How a nanobody holds a charged helical surface

How does a binder hold a surface that is mostly helix and dense with charge of both signs, yet offers only a few greasy side chains? That is the chemical problem here. The target is the large ribosomal subunit protein uL29 from an unclassified Candidatus Omnitrophota bacterium, and the binder is a nanobody, a single antibody domain with three variable loops, CDR1 to CDR3. Nothing here has been measured: the structures and the effects of the swaps all come from computation on modelled interfaces.

The target's sequence: MKAHQLRMLSKEELRNRLRELKKEIMELNFQKKTAKVEKPHLFKEKRREVARILTILKEKENEKD
The starting nanobody, our first reference: QVQLQESGGGLVQAGGSLRLSCAASERPVRDFTMGWFRQAPGREREFLAQIRPRSDRTYYAESVKDRTTISRDNAKNTVYLEMNNLNADDTGIYFCAALEIPGGNVGLATLYWGQGTQVTVSS

Co-folded model of the target and the binder:
């Protein structure tokens, strides 16, 4: 997801998206080790989105859900 | 699909206020997270405010929260942005946005944009 979309999410929706991304990253790592499939652009994009979500959650830390 | 049209922009004196409108068509605004962004010349589009669907719950960017109000009129299918104590840094194109999350699935989220309305703050 792009930053503009992420800024429009609630804290709960951001946490849900973060959980989904962590699962996708784990699956990419598994495919790399077992099926030798490498998708470096996808891996980088997902890690960047994780970083954006964590930044936005920190900004929302003092806001009510 | 939802279509968004902003209005109420123009020239404003420093220290003054703005009140922008975002009229929606085809679908009710109460079904979306509605938001406002702005884009100053040479800068990226900046988040300002949002209002949750079917709720009065709002969230504001820290930089503007003390002088900014987002509101919704479901009968007019319109969302508003009020901002007080304007300065030159508030000059830019202001965009209305609607976020749809089908069935609560964030992976399917779609963001719709209006055409934008120019706000120019004179010193």
């Amino acid at each position: 997801m792009k930053a503009h979309q992420l800024r429009m999410l609630s804290k709960e929706e951001l946490r849900n998206r973060l959980r989904e991304l962590k699962k996708e990253i784990m699956e990419l790592n598994f495919q790399k080790k077992t099926a030798k499939v490498e998708k470096p652009h996808l891996f980088k994009e997902k890690r960047r989105e994780v970083a954006r979500i964590l930044t936005i959650l920190k900004e929302k830390e003092n806001e009510k859900d | 699909q939802v279509q968004l049209q902003e209005s109420g922009g123009g020239l404003v004196q420093a220290g003054g206020s703005l009140r922008l409108s975002c009229a929606a068509s085809e679908r009710p605004v109460r079904d979306f997270t509605m938001g406002w962004f702005r884009q100053a010349p040479g800068r990226e589009r900046e988040f300002l405010a949002q209002i949750r669907p079917r709720s009065d719950r709002t969230y504001y960017a820290e930089s503007v929260k003390d002088r900014t109000t987002i509101s919704r009129d479901n009968a007019k299918n319109t969302v508003y942005l009020e901002m007080n104590n304007l300065n030159a840094d508030d000059t830019g194109i202001y965009f209305c946005a609607a976020l749809e999350i089908p069935g609560g699935n964030v992976g399917l989220a779609t963001l719709y944009w209006g055409q934008g309305t120019q706000v120019t703050v004179s010193s």

Residues are counted straight along each chain. On the target, Met8 is the nonpolar centre of the site, with Met1 and Leu9 nearby. Around them lie the acids Glu13, Glu20, Glu59, Glu63 and Asp65, and the bases Arg7, Arg17 and Lys60. On the nanobody, Thr33, Phe37, Gln50, Leu99 and Leu111 pack against Met8, Arg52 forms a salt bridge with Glu13, and Tyr59 lies against Lys60 and Glu63. Which of these contacts can be altered, and in what direction?

What does a little extra bulk do in CDR3? Take the mutant p.Val106Leu/p.Gly107Ala. Val106 packs on the target's Leu9, Glu13 and Arg17, while Gly107 has no steady contact. Predicted affinity increases, and this mutant becomes the reference. Leu106 keeps all three neighbours and adds Asn16; Ala107 still touches nothing steadily. The longer nonpolar side chain probably helps by covering more surface, though the two swaps came together and the credit can't be divided.

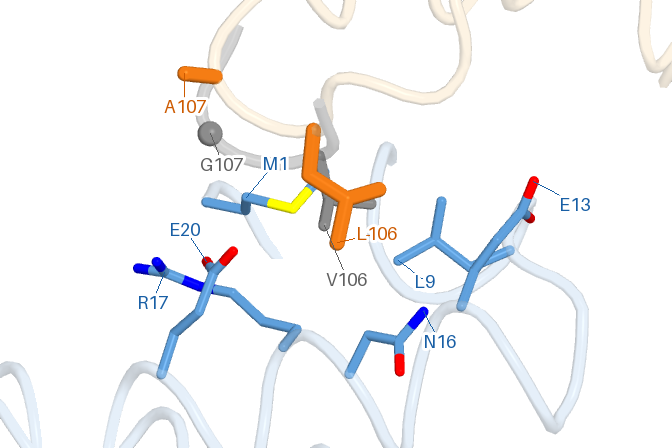
Close-up of p.Val106Leu/p.Gly107Ala, with the old side chains gray, the new ones orange and the target's residues, including Leu9, Glu13, Asn16 and Arg17, blue. Each close-up shows one of several predicted models, with close polar atoms joined by dashes; some don't hold up in repeat predictions, and the text doesn't count them.

How particular is CDR1 about what faces Met8? In p.Thr33Ser/p.Gly35Asp, the original Thr33 packs on the target's Met8 and Gly35 just grazes it. The calculation strongly disfavors the pair, so the reference stands. Neither new side chain settles into a placement that can be trusted, so the contacts explain little. One plausible reading is that Asp35 brings bulk and charge to a spot where glycine had left room beside a nonpolar side chain.

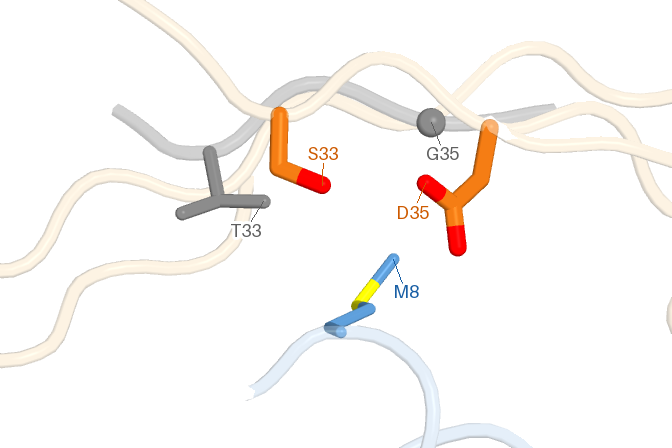
Close-up of p.Gly35Asp and p.Thr33Ser beside the target's Met8.

Does the edge of the interface matter as much as its middle? The mutant p.Arg57Ser/p.Thr110Glu asks this. Arg57, in CDR2, lightly touches the target's Lys64 and Asp65; Thr110, in CDR3, lightly touches Gln5. Predicted binding is far weaker, and the reference is kept. Ser57 retains only the slight touch on Lys64, and Glu110 still brushes Gln5. Farther off, Arg45 no longer packs on His4, and hydrogen bonds from Gln50 to the backbone of Arg7 and from the backbone of Ala109 to Gln5 disappear. Losing a positive charge near Asp65 may contribute.

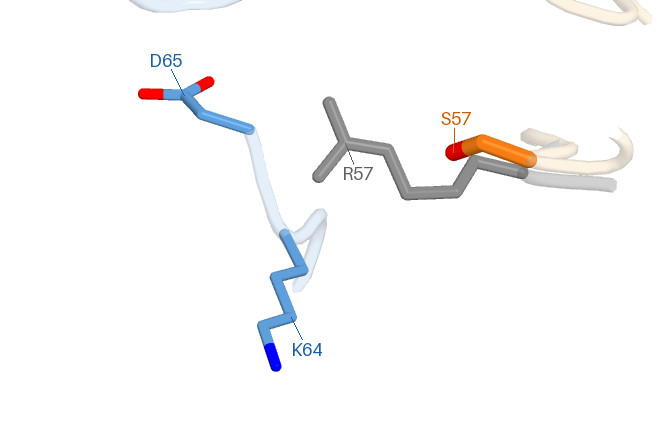
Close-up of p.Arg57Ser near the target's Lys64 and Asp65.

If leucine is good at position 106, is something larger better still? Consider p.Thr33Gly/p.Leu106Trp. Thr33 packs on Met8, and Leu106 on Leu9, Glu13, Asn16 and Arg17. This mutant is predicted to be highly deleterious, and the reference remains. Trp106 does find partners, trading Asn16 for Met1, but Gly33 only skims Met8 and the whole binder shifts. Arg45 loses His4, Gln50 its hydrogen bond to the backbone of Arg7, and Arg52 its packing on Ser10. Tryptophan is probably too big to fit without disturbing its surroundings, though Gly33 may share the blame.

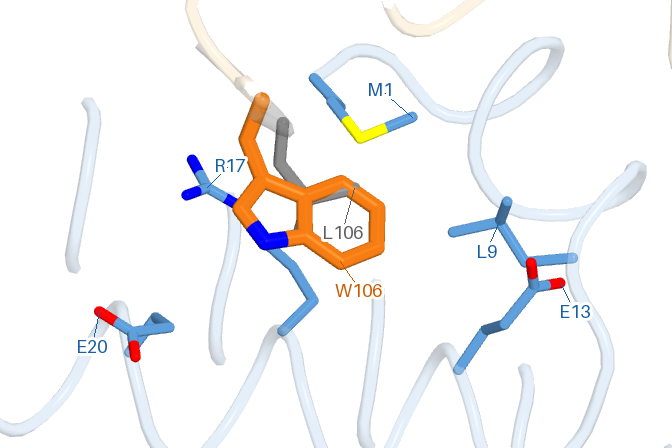
Close-up of p.Leu106Trp, with the old binder laid onto the new pose, near the target's Met1, Leu9, Glu13 and Arg17.

Can a long nonpolar side chain stand in for a long charged one? In p.Arg52Met/p.Ala109Ser, the outgoing Arg52 hydrogen-bonds to the backbone of Met8, packs on Ser10 and forms the salt bridge with Glu13. Ala109 offers a backbone hydrogen bond to Gln5. The pair is heavily disfavored by the calculation, leaving the reference unchanged. Neither newcomer has a reliable modelled position. Still, methionine has no charge with which to answer Glu13, which is a likely part of the cost.

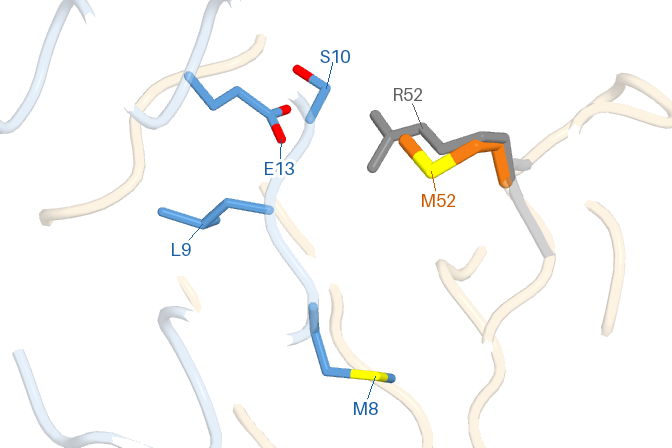
Close-up of p.Arg52Met, laid onto the earlier design's pose, near the target's Met8, Leu9, Ser10 and Glu13.

What if position 106 shrinks back while a neighbour grows? The mutant is p.Leu106Val/p.Leu111Phe. Leu106 covers Leu9, Glu13, Asn16 and Arg17; Leu111 packs on His4, Gln5 and Met8. Predicted affinity increases, so the reference now carries Val106 and Phe111. Val106 keeps only Glu13 and Arg17, while Phe111 gives up His4 and reaches Met1 along with Gln5 and Met8. Phe47 gains packing on His4 and Met8, though Gln50 no longer packs on Met8 and the Ala109 backbone bond to Gln5 is gone. A broad aromatic ring against two methionines is the likeliest benefit, but the swaps are not separated.

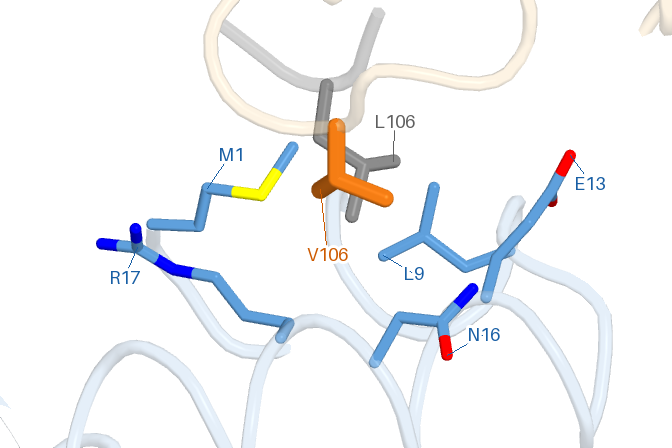
Close-up of p.Leu106Val near the target's Leu9, Glu13, Asn16 and Arg17.

What about positions that hardly meet the target? In p.Met34Val/p.Gly104Arg, Met34 barely reaches Met8, and Gly104 has no steady partner. The mutant is predicted to be neutral, and the reference is not replaced. Val34 makes the same faint contact, and Arg104, for all its length and charge, finds nothing lasting. With the contacts unchanged, a flat result is no surprise.

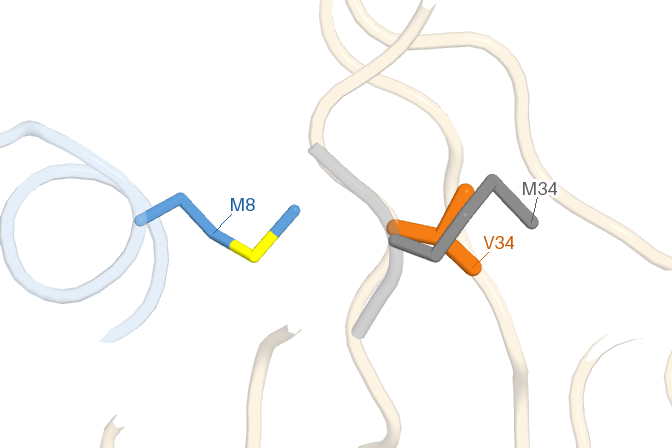
Close-up of p.Met34Val beside the target's Met8.

Would an aromatic ring at position 33 serve Met8 better than threonine? Look at p.Thr33Tyr/p.Arg57Ile. Thr33 packs on Met8, and Arg57 lightly touches Asp65. Predicted binding is far weaker, and the reference holds. No dependable placement emerges for either side chain, so the contacts do not settle the cause. Tyrosine may simply be too large for threonine's space, while isoleucine cannot offer Asp65 a positive charge.

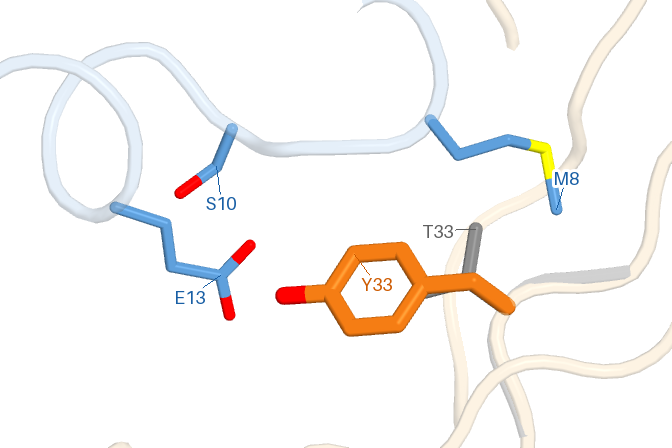
Close-up of p.Thr33Tyr, laid onto the earlier design's pose, near the target's Met8, Ser10 and Glu13.

What happens if CDR2 changes at two of its contact points? In p.Arg52Asp/p.Tyr59Ala, Arg52 now packs on Ser10, and Tyr59 hydrogen-bonds to Glu59 while packing on Lys60 and Glu63. The mutant is predicted to be strongly deleterious, so nothing is carried forward. Asp52 and Ala59 both lack steady contacts. Gln50 regains packing on Met8, but Phe47 loses His4, and the binder's own Glu62 comes close to the target's Glu63, like charge facing like. Putting an acid at 52, in a region that already contains Glu13, probably adds to the loss of tyrosine's broad ring.

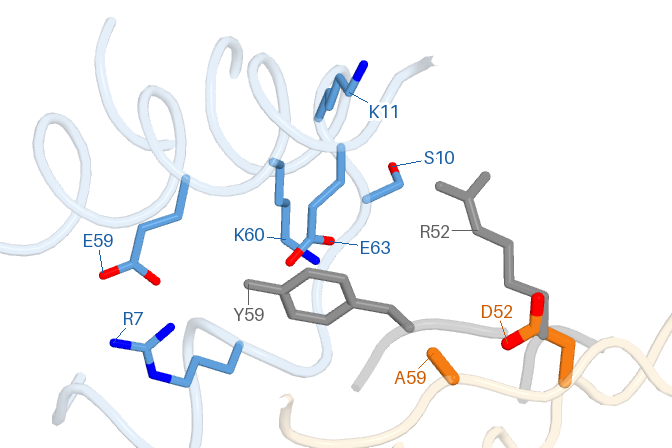
Close-up of p.Tyr59Ala and p.Arg52Asp near the target's Ser10, Glu59, Lys60 and Glu63.

Can position 59 be polar without being aromatic, and can position 99 be larger? The mutant p.Tyr59Asn/p.Leu99Trp poses both questions. Tyr59 has the contacts just described, and Leu99 packs on Met8. The calculation disfavors the combination by a wide margin; the reference stays. Neither new residue is placed with confidence, so the reason is uncertain. Asparagine is too small to replace tyrosine's ring, and tryptophan may be too bulky where leucine sat.

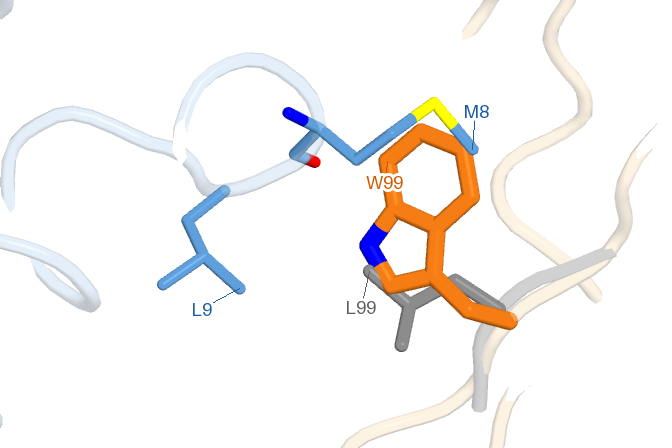
Close-up of p.Leu99Trp, laid onto the earlier design's pose, near the target's Met8 and Leu9.

What if valine returns at 34, now beside a nonpolar residue at 105? In p.Met34Val/p.Asn105Ile, Met34 barely meets Met8 and Asn105 has no steady contact. This time predicted affinity increases, and both swaps enter the reference. Val34 touches Met8 as faintly as before, and Ile105 just reaches Glu20. The backbones of Val106 and Ala107 each gain a hydrogen bond to Glu20, while Arg52 loses its packing on Ser10 and Tyr59 its bond to Glu59. Since Val34 looked neutral in other company, Ile105 is the likelier contributor, perhaps by favoring a loop shape that meets Glu20.

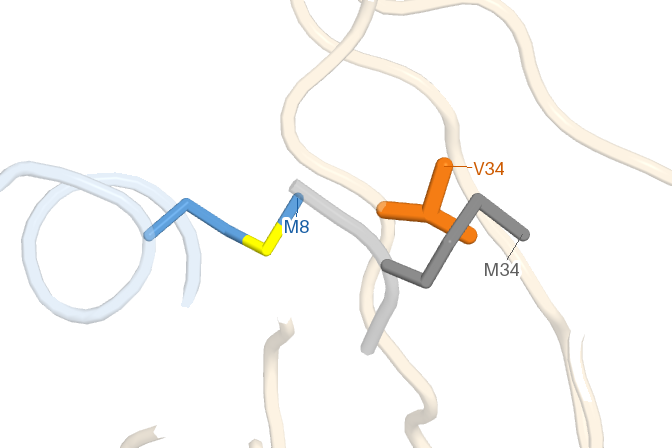
Close-up of p.Met34Val beside the target's Met8.

Does a bigger ring at 59 pair well with a smaller side chain at 106? In p.Tyr59Trp/p.Val106Ala, Tyr59 packs on Lys60 and Glu63; Val106 packs on Glu13 and Arg17, with its backbone bonded to Glu20. Predicted binding is weaker, though not drastically, and the reference survives. Trp59 actually touches more, adding Arg7 and Glu59, but Ala106 keeps only Arg17. Arg52 regains Ser10 and Ile101 meets Leu9, yet Gln50 loses its bond to the Met8 backbone and Ala107 its backbone bond to Glu20. Alanine is probably too small to fill valine's place.

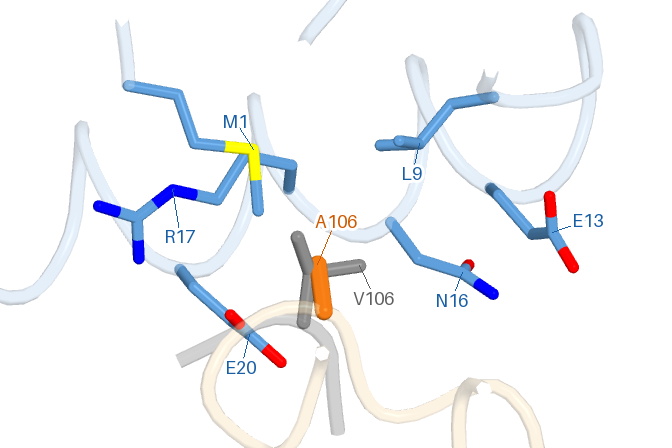
Close-up of p.Val106Ala near the target's Leu9, Glu13, Arg17 and Glu20.

Could new contact at 107 make up for a change at 52? The mutant is p.Arg52Thr/p.Ala107Tyr. Arg52 hydrogen-bonds to the backbone of Met8 and pairs with Glu13; Ala107 bonds to Glu20 through its backbone. The result is predicted to be severely deleterious, and the reference is retained. Tyr107 keeps that backbone bond and also packs on Glu20, but Thr52 has no steady contact and Gln50 loses its bond to the Met8 backbone. The missing positive charge opposite Glu13 is the plainest explanation.

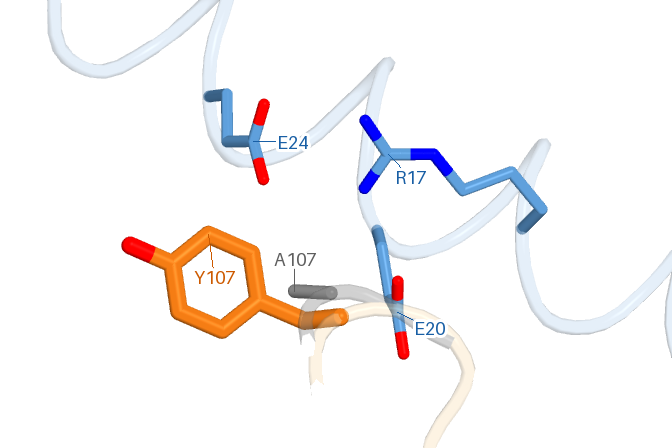
Close-up of p.Ala107Tyr near the target's Arg17, Glu20 and Glu24.

Is position 35 more welcoming to a nonpolar side chain? In p.Gly35Met/p.Arg57Thr, Gly35 grazes Met8 and Arg57 packs on Asp65. Predicted affinity decreases sharply, so the reference is untouched. Neither replacement has a trustworthy placement. Methionine matches Met8 in character, so size, rather than polarity, may be the trouble at 35, while Thr57 again lacks a charge for Asp65.

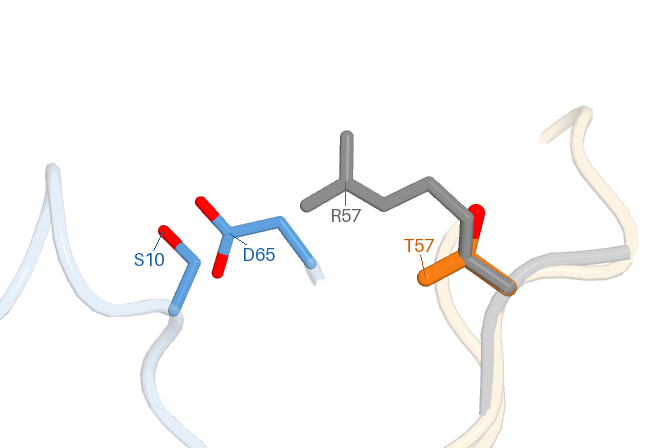
Close-up of p.Arg57Thr, laid onto the earlier design's pose, near the target's Ser10 and Asp65.

Would an acid at 59 do well beside Lys60? Try p.Tyr59Glu/p.Ile105Tyr. Tyr59 packs on Lys60 and Glu63, and Ile105 lightly touches Glu20. The calculation disfavors this mutant strongly, and the reference persists. Glu59 on the binder does form a salt bridge with Lys60, Tyr105 still touches Glu20 lightly, and Val106 picks up Met1, but Phe47 loses His4. The new salt bridge evidently does not compensate, perhaps because the target's Glu59 and Glu63 are also close.

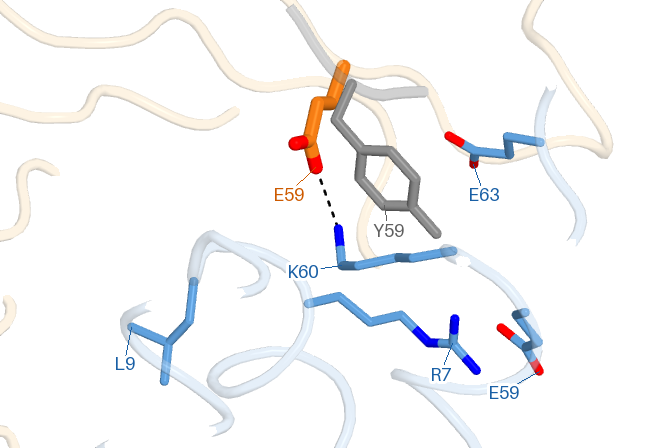
Close-up of p.Tyr59Glu near the target's Arg7, Glu59, Lys60 and Glu63.

What do positions 105 and 111 do when both revert to their starting residues? In p.Ile105Asn/p.Phe111Leu, Ile105 lightly touches Glu20, and Phe111 packs on Met1, Gln5 and Met8. Predicted binding is far weaker, and the reference stays as it is. Asn105 has no steady contact; Leu111 recovers His4 but gives up Met1. Val106 gains Met1 and Ala109 its backbone bond to Gln5, yet Phe47 loses both His4 and Met8, and Gln50 its bond to the Met8 backbone. Less nonpolar surface near the methionines is a likely cause, with the share of each swap unknown.

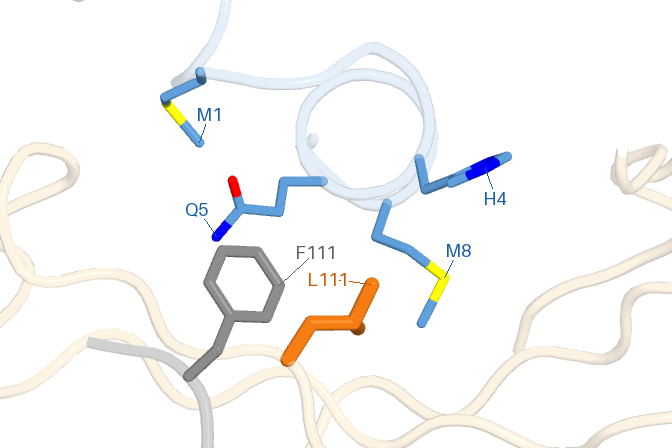
Close-up of p.Phe111Leu near the target's Met1, His4, Gln5 and Met8.

So which design is best overall? It is the reference with Val34, Ile105, Ala107 and Phe111, and with Val106 as at the start. Its predicted binding is far stronger than that of the starting nanobody.

The best design: QVQLQESGGGLVQAGGSLRLSCAASERPVRDFTVGWFRQAPGREREFLAQIRPRSDRTYYAESVKDRTTISRDNAKNTVYLEMNNLNADDTGIYFCAALEIPGGIVALATFYWGQGTQVTVSS

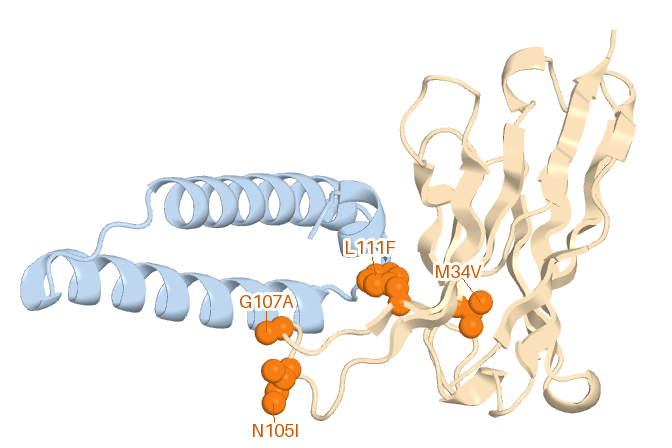
The whole final complex, with the target pale blue, the binder pale orange and the side chains that differ from the start shown as orange spheres.

What, then, does this target want from a binder? The predictions favor a nonpolar centre around Met8, ringed by side chains that answer the charges. At 111, phenylalanine looks better than leucine, since the gain on adding it and the loss on removing it agree, though each came with a partner. At 106, a mid-sized nonpolar residue suits the site: valine and leucine both appear in improved designs, while alanine and tryptophan appear only in weaker ones. Isoleucine at 105 is favored over asparagine, again with other changes alongside.

In CDR2, keep arginine at 52, facing Glu13; methionine, aspartate and threonine all accompany large predicted losses. Keep arginine at 57 near Asp65 as well, where serine, isoleucine and threonine do no better. Position 59 wants a broad aromatic ring: tyrosine is the safest choice, tryptophan is unproven, and alanine, asparagine and glutamate come with heavy losses.

In CDR1, keep threonine at 33 and glycine at 35, since no replacement tried at either fares well. Avoid crowding 35, and avoid trading a charge partner for mere contact. Every losing mutant carried two swaps, so the blame at any one position remains an inference, strongest where several different replacements point the same way.